The target is a PH domain-containing protein from *Caenorhabditis elegans*, and the binder is a nanobody.

Target sequence: MLTFEFNNKESRFADLGEARDWLEKLEEEIALIMGMQEHCSRPTLTPKESAKNKAVVNYSAATLATLQRKKSEFEIFLKNAEDTLATVSSP

Starting nanobody sequence: QVQLVESGGGLVQPGGRLRLSCAASGFTFGGYAMQWYRQSPGTERELVAAISSKFDFIDYGDSVKGRFTISRDNAKTTVYLEMNSLKPEDTATYYCSAIHLRRTYWGRGTQVTVSS

The two are predicted to dock like this:
Amino acid sequence: MLTFEFNNKESRFADLGEARDWLEKLEEEIALIMGMQEHCSRPTLTPKESAKNKAVVNYSAATLATLQRKKSEFEIFLKNAEDTLATVSSP
Amino acid sequence: QVQLVESGGGLVQPGGRLRLSCAASGFTFGGYAMQWYRQSPGTERELVAAISSKFDFIDYGDSVKGRFTISRDNAKTTVYLEMNSLKPEDTATYYCSAIHLRRTYWGRGTQVTVSS
């Protein structure tokens, strides 16, 4: 049983496979937010649309920083778990 | 045709509660991150709450943390905002947004007024 704290909740994984699947889902979400940020950073035709896009860009920047920090933390957690299981499994 | 229709706004006293709904149609709802924004006259539009499409990630603006709750019902293609402990500072037009990669959609907004 592997556990990691995310978004004020404890995520639980039966094995490394489940932990790697969770990382893939997090990476997909990061990619979604990066695409959203890029799209809303493009020039717009009206000030009203520009104001809407600015709100999205501001949110995307803060959220992306949070998710990328958590991804780095999870990668360390995953590496530590991989190293631990490799040591225990040695003949 | 994509539509986002907000409802549930109104006039409420400080300390009151409201539940906003955003009914979505015209796209595959489960593939979109859903967000609530708000804007008062003379201010910039700001994030209130966000809920991811594929990942259990929920985020809130600092001023509403602990008081507001976002949720979604993919079967009803609806996103909700439960607003508790409302303050005069929460007075604004609230907008629903659906976001997927290079596509952003906005509703027309619903007015929330918190006044004694």

All structures and outcomes below are in silico predictions, drawn from a model's own scoring of the interface, and none has been measured.

The starting design serves as the first template, and a candidate replaces it only when predicted to bind better. Binder positions are counted sequentially along the chain. The first candidate, with K to R at position 54 and F to L at position 57, is set against the template, and its predicted binding to the target is found to be far inferior. Both positions lie in CDR2. In the template, F57 packs against the target's F6, T63 and L67, while the binder's K54 only grazes the target's E28 and E29. The model no longer places either new side chain reliably. Leucine is smaller than phenylalanine and lacks its ring, but it is still hydrophobic, so the contacts do not account for so large a fall.

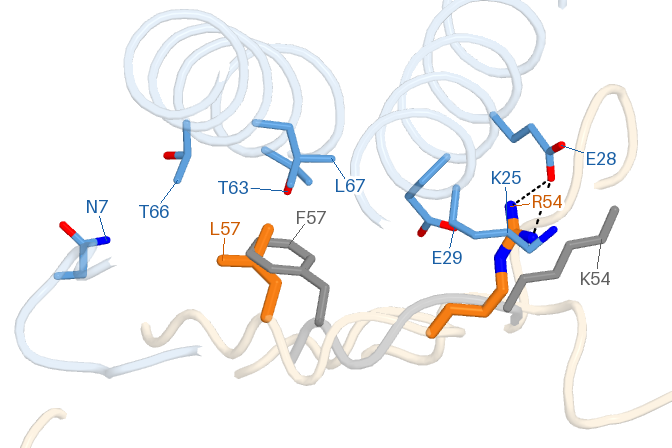
Close-up of F to L at position 57 and K to R at position 54, with the old side chains in gray, the new ones in orange and target residues including E28, E29, T63 and L67 in blue. The close-ups each come from a single predicted structure, whose polar contacts are dashed; some don't hold up in repeat predictions, and the text doesn't count them.

Consider K to R at position 54 and F to L at position 57 again, now joined by H to G at position 100. Relative to the template, the predicted affinity of this candidate for the target is lowered, though less severely than without the glycine. H100, in CDR3, has no lasting contact with the target in the template, so its removal costs no visible interaction. The placement of all three new residues remains uncertain, and the contacts do not show why the glycine softens the loss.

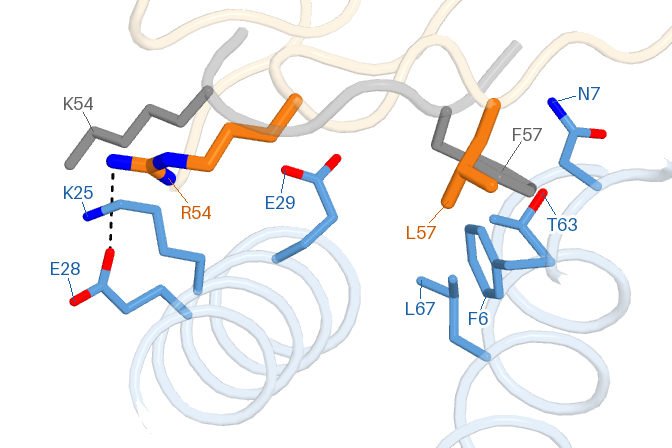
Close-up of F to L at position 57 and K to R at position 54 in the triple change, with the target's F6, E28, E29, T63 and L67.

Predicted affinity class for F to Y at position 55 in CDR2 with R to G at position 102 in CDR3: severely compromised. F55 sits against the target's F6, W22, K25 and L26, and R102 forms a salt bridge with E38 as well as a backbone hydrogen bond to H39. Glycine has no side chain with which to keep that salt bridge, which may explain part of the loss. Tyrosine keeps the aromatic ring but adds a polar hydroxyl, and its share cannot be separated.

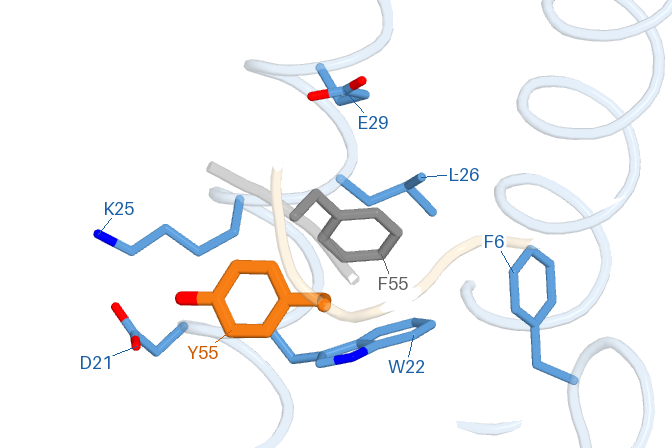
Close-up of F to Y at position 55, with the target's F6, W22, K25 and L26.

Relative to the template, D to N at position 56 with F to K at position 57 greatly weakens the predicted association with the target. D56 merely brushes F6, N7 and K9, whereas F57 has firm hydrophobic contacts with F6 and L67 and also packs on T63. Lysine brings a positive charge to this largely nonpolar spot, a likely reason for the fall. The model does not settle on a pose for either replacement.

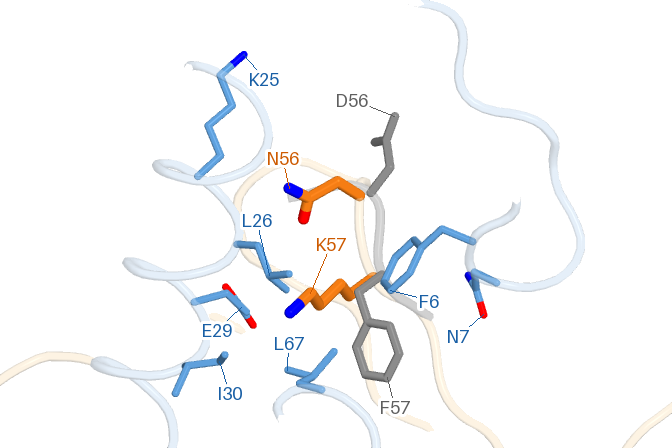
Close-up of F to K at position 57 and D to N at position 56, the candidate laid onto the template's pose, with the target's F6, N7 and L67.

The candidate with D to S at position 59 and R to Q at position 103 is set against the template, and its predicted binding to the target is found to be far inferior. D59, at the end of CDR2, hydrogen-bonds to the target's T63; R103, in CDR3, makes only light contact with H39. Serine is shorter and uncharged, so it may fail to keep the bond to T63. The modelled position of the new residues is too uncertain to confirm this.

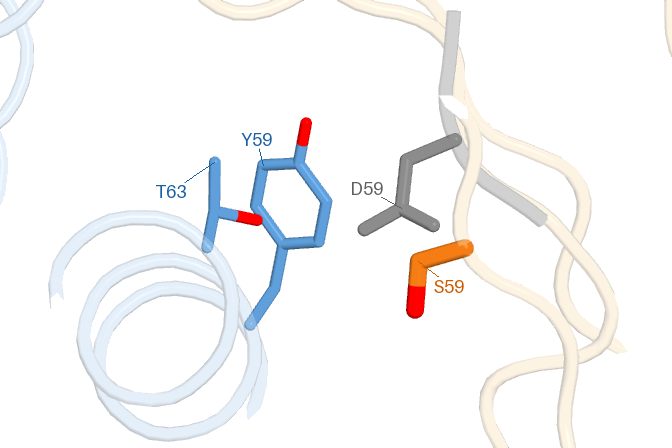
Close-up of D to S at position 59, with the target's Y59 and T63.

Consider F to N at position 57 with I to V at position 58. Relative to the template, the predicted affinity of this candidate for the target is sharply lowered. I58 has little more than a passing contact with N7, and valine resembles it closely. At position 57, asparagine offers a small polar group where phenylalanine packs on F6, T63 and L67. That mismatch is the likelier cause, although the two changes are not tested apart.

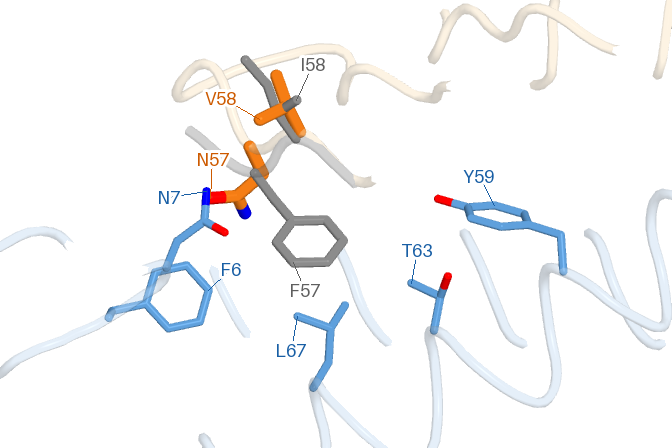
Close-up of F to N at position 57 and I to V at position 58, the candidate laid onto the template's pose, with the target's F6, N7, T63 and L67.

Predicted affinity class for Q to N at position 35, F to N at position 55 and I to D at position 58: severely compromised. Q35, in CDR1, packs on the target's Y59, and asparagine is a shorter version of it. F55 loses its ring and its hydrophobic character beside F6, W22 and L26, while I58 gives way to a charged residue near N7. The loss of hydrophobic surface at position 55 probably contributes, but three changes together leave the blame shared.

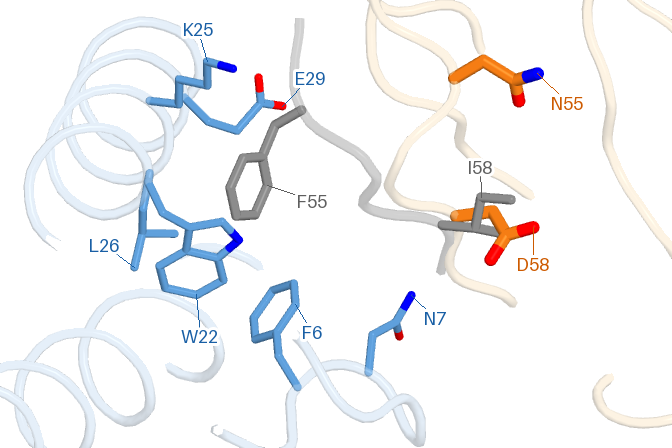
Close-up of F to N at position 55 and I to D at position 58, the candidate laid onto the template's pose, with the target's F6, N7, W22, K25 and L26.

Relative to the template, S to H at position 52 with F to H at position 55 weakens the predicted association with the target. S52 touches E29 only lightly, and F55 fills the patch formed by F6, W22, K25 and L26. Histidine is aromatic but more polar than phenylalanine, which may suit this patch less well. Neither histidine is placed with confidence.

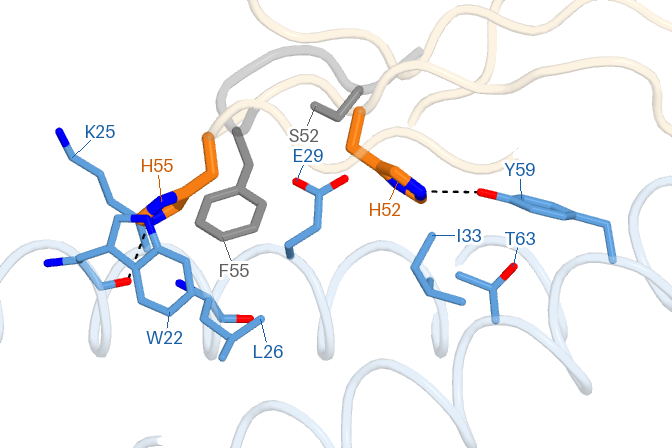
Close-up of F to H at position 55 and S to H at position 52, with the target's W22, K25, L26 and E29.

The candidate with I to L at position 58 and L to R at position 101 is set against the template, and its predicted binding to the target is found to be practically indistinguishable. L58 now makes a backbone hydrogen bond to N7, and R101, in CDR3, lightly touches L32, G35 and M36 where leucine touched L32 alone. D59 also packs on the target's Y59. Against these gains, the binder's R45 comes close to the target's K52, and this like-charge pairing may offset them. The template is retained.

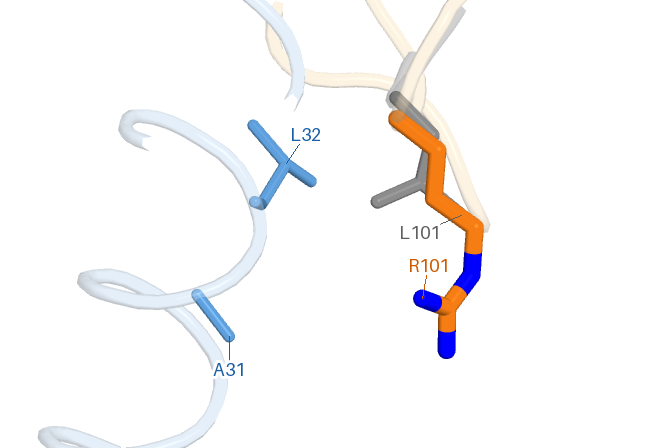
Close-up of L to R at position 101, with the target's A31 and L32.

Consider F to L at position 55 with D to E at position 59. Relative to the template, the predicted affinity of this candidate for the target is neither clearly raised nor clearly lowered. L55 still packs on F6, W22 and L26 but gives up K25. E59 keeps the hydrogen bond to T63 and packs on it too, and the binder's K54 now packs on the target's E28. Both replacements preserve the character of the original, hydrophobic in one case and acidic in the other, which plausibly explains the small effect. Neither is carried forward.

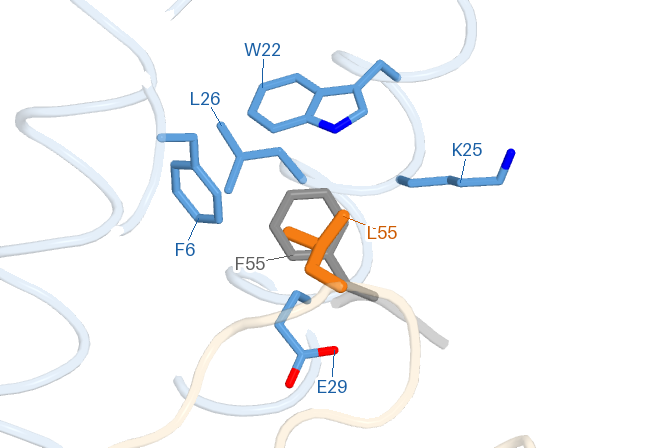
Close-up of F to L at position 55, with the target's F6, W22, K25 and L26.

Predicted affinity class for G to S at position 31, K to R at position 54 and I to Y at position 99: improved. I99, in CDR3, packs on M36 alone; Y99 packs on L32, G35, M36 and H39, and its side chain hydrogen-bonds to the backbone of G35. The larger, aromatic and partly polar tyrosine probably accounts for much of the gain, though the changes are not separated. S31 has no steady contact and R54 only skims E28. Some packing on F6 and K52 is lost elsewhere. All three changes enter the template.

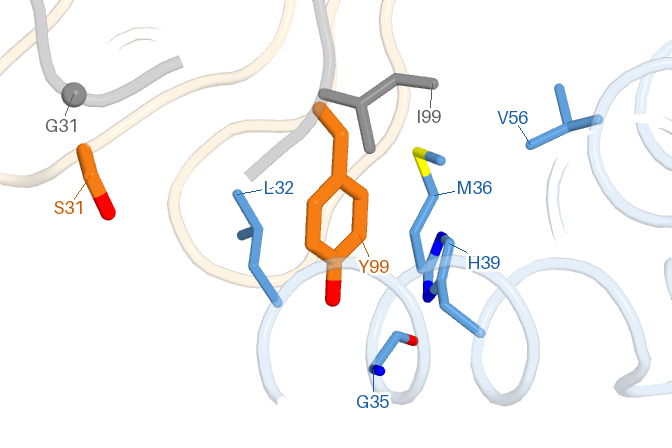
Close-up of I to Y at position 99 and G to S at position 31, with the target's L32, G35, M36 and H39.

Relative to the new template, Y to I at position 99 with R to K at position 103 weakens the predicted association with the target. I99 falls back to M36 alone, losing the hydrogen bond to G35 and the packing on L32, G35 and H39. K103 loses the faint contact that R103 has with H39. F55 and F57 regain packing on F6, but this does not compensate. The narrower reach of isoleucine is the likely reason.

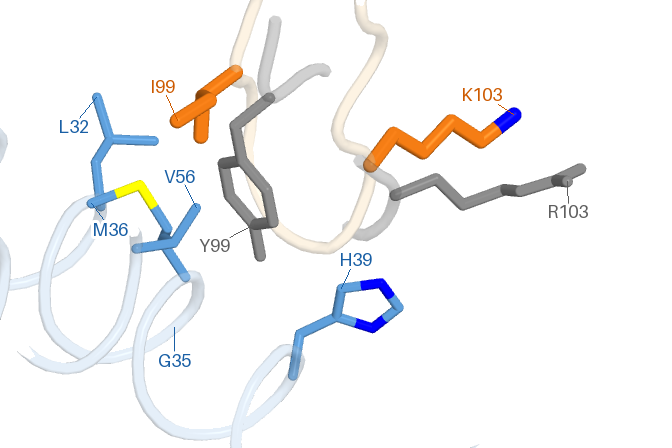
Close-up of Y to I at position 99 and R to K at position 103, with the target's L32, G35, M36 and H39.

The candidate with F to G at position 57 and Y to F at position 99 is set against the template, and its predicted binding to the target is found to be far inferior. Phenylalanine keeps the ring of Y99 but has no hydroxyl with which to hydrogen-bond to G35. Glycine removes the whole side chain that packs on E29 and L67. Either loss could matter, and the pair cannot be untangled.

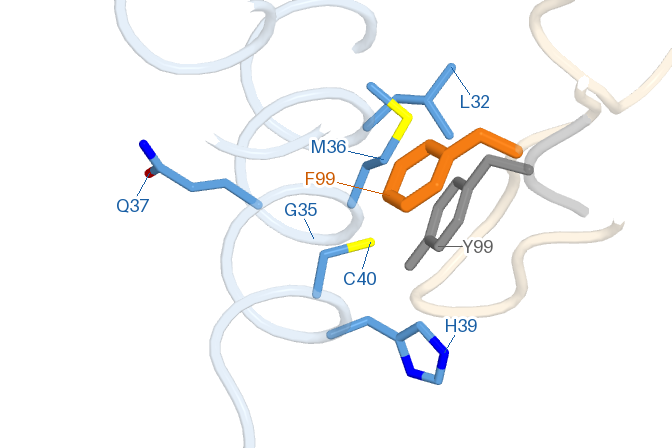
Close-up of Y to F at position 99, the candidate laid onto the template's pose, with the target's L32, G35, M36 and H39.

Consider Y to R at position 99, R to N at position 102 and R to L at position 103, all in CDR3. Relative to the template, the predicted affinity of this candidate for the target is greatly lowered. Arginine puts a charge where tyrosine packs on L32 and M36, a probable source of trouble. R102 has a backbone hydrogen bond to H39 but also lies near the like-charged R42 of the target, so its replacement is harder to judge.

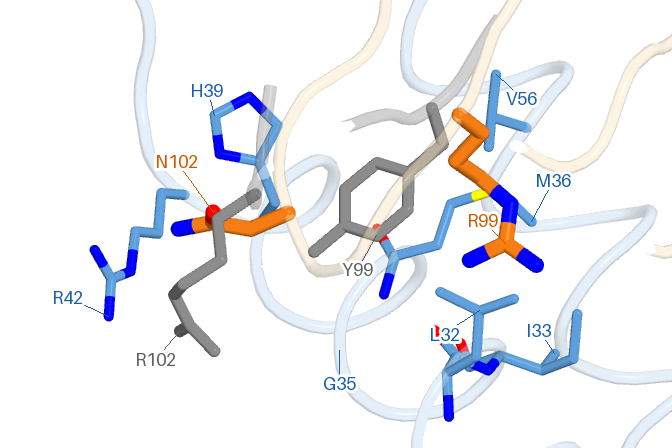
Close-up of Y to R at position 99 and R to N at position 102, the candidate laid onto the template's pose, with the target's L32, G35, M36, H39 and R42.

Predicted affinity class for Q to W at position 35 with R to T at position 103: severely compromised. Q35 packs on the target's Y59, and R103 scarcely meets H39. Tryptophan is much bulkier than glutamine and may not fit the same space, but the model gives no dependable pose by which to check this.

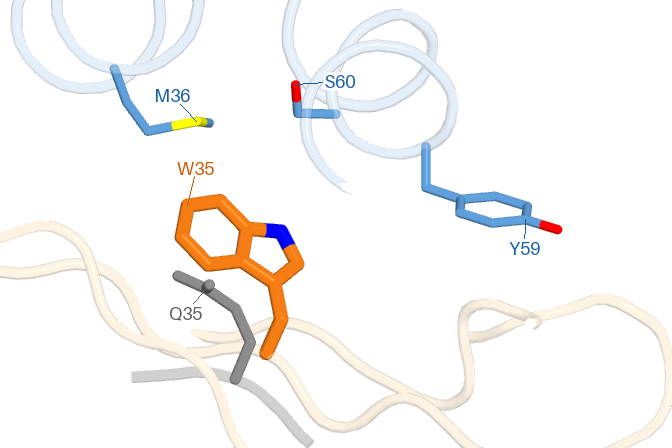
Close-up of Q to W at position 35, with the target's M36, Y59 and S60.

Relative to the template, D to G at position 56 with F to L at position 57 strengthens the predicted association with the target. L57 packs on E29 and L67 just as F57 does, so a smaller hydrophobic side chain suffices here. Position 56 has no steady contact before or after. Elsewhere, Q35 gains packing on M36, F55 on F6 and T104 on C40, while D59 loses its hydrogen bond to T63. The credit cannot be divided, but both changes are carried forward.

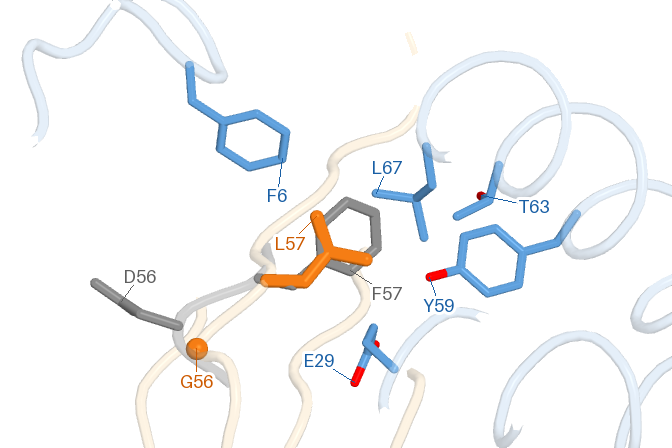
Close-up of F to L at position 57 and D to G at position 56, with the target's F6, E29, T63 and L67.

The candidate with S to G at position 53 and I to A at position 58 is set against the template, and its predicted binding to the target is found to be far superior. G53 makes a backbone hydrogen bond to E29 that S53 does not, while A58 trades a slight contact with N7 for one with Y59. The whole pose shifts: A33 now packs on M36, L47 on A55 and S52 on I33, while Y37 leaves A55 and V56. The small residues may ease this resettling. Both join the template.

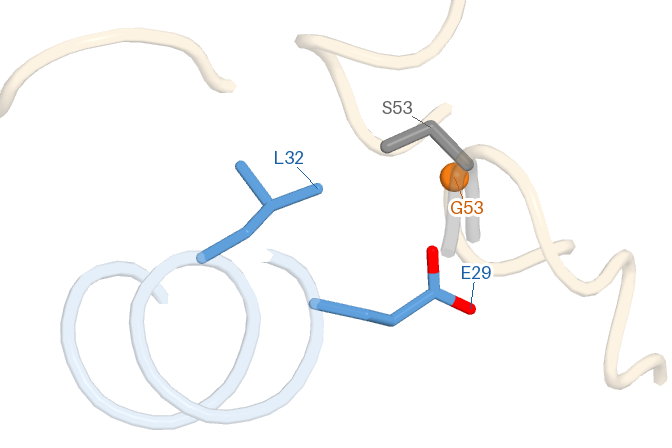
Close-up of S to G at position 53, the previous binder laid onto the new pose, with the target's E29 and L32.

Consider L to W at position 57 with T to I at position 104. Relative to the template, the predicted affinity of this candidate for the target is greatly lowered. L57 packs on F6, N7, T63, T66 and L67 and has a backbone hydrogen bond to Y59; W57 loses T66 and that bond. I104 packs on H39, C40 and V56 but, being nonpolar, cannot keep the side-chain hydrogen bond of T104 to H39. The pose shifts again, costing the contacts of A33 with M36, L47 with A55 and S52 with E29. A salt bridge between the binder's E44 and the target's K54 does not make up for this.

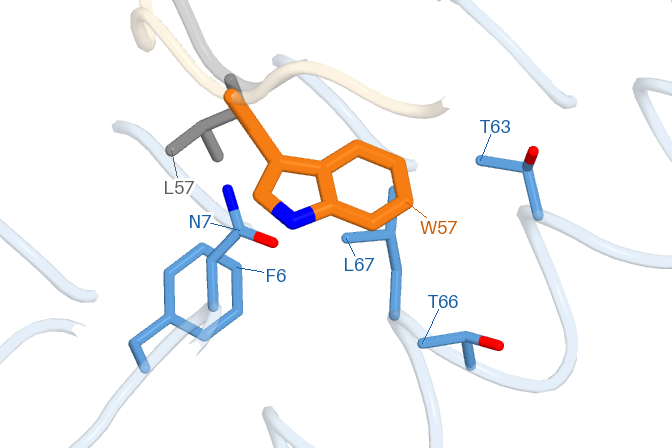
Close-up of L to W at position 57, the previous binder laid onto the new pose, with the target's F6, N7, T63, T66 and L67.

Predicted affinity class for Q to V at position 35 with Y to L at position 99: severely compromised. Q35 now packs on V56, and Y99 holds its place among L32, G35, M36 and H39. Leucine has neither the ring nor the hydroxyl of tyrosine, so the hydrogen bond to G35 cannot form, a likely part of the loss. The role of V35 remains unresolved.

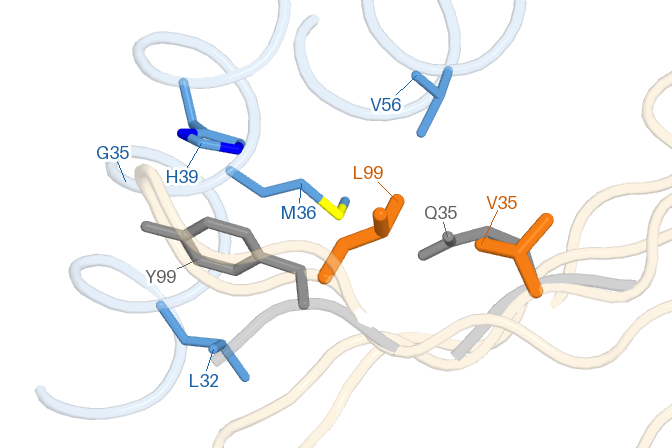
Close-up of Y to L at position 99 and Q to V at position 35, the candidate laid onto the template's pose, with the target's L32, G35, M36, H39 and V56.

The best design is therefore the template that gained G53 and A58, which also carries S31, R54, G56, L57 and Y99. Its predicted binding is far stronger than that of the starting nanobody.

Final nanobody sequence: QVQLVESGGGLVQPGGRLRLSCAASGFTFGSYAMQWYRQSPGTERELVAAISGRFGLADYGDSVKGRFTISRDNAKTTVYLEMNSLKPEDTATYYCSAYHLRRTYWGRGTQVTVSS

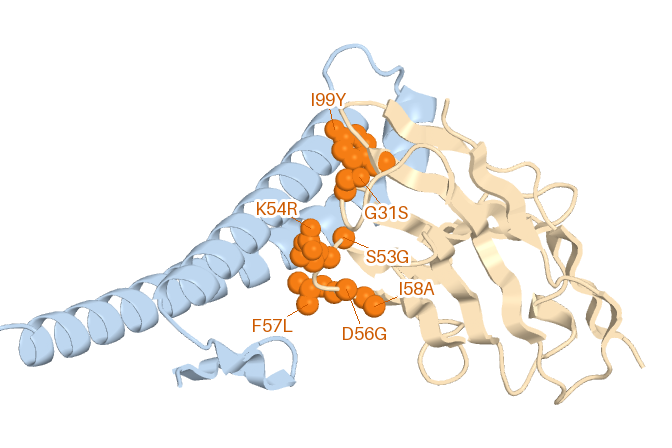
The whole final complex, with the target in pale blue, the binder in pale orange and the side chains that differ from the start as orange spheres.

Taken together, the predictions favor a binder that meets this helical, largely hydrophobic surface with CDR2 and CDR3. Position 99 wants tyrosine, which packs among L32, G35, M36 and H39 and hydrogen-bonds to G35; I, F, R and L all fare worse there, each alongside another change. Position 55 wants a hydrophobic side chain against F6, W22 and L26: F is kept and L is tolerated, whereas Y, N and H accompany losses. Position 57 also wants a hydrophobic residue of moderate size. Leucine fails in the starting design yet succeeds later beside G56 and Y99, so its value depends on context, while K, N, G and W all appear in weaker candidates.

Around these anchors, small residues at positions 53 and 58 accompany the largest predicted gain, with G53 bonding to E29 through its backbone. An acidic residue at position 59 and the original Q35, R102 and T104 are best left alone, since most departures coincide with losses. What to avoid is charge or strong polarity at positions 55 and 57, and the loss of tyrosine at position 99. Because every candidate combines changes, these remain preferences of the model rather than proven effects of single residues.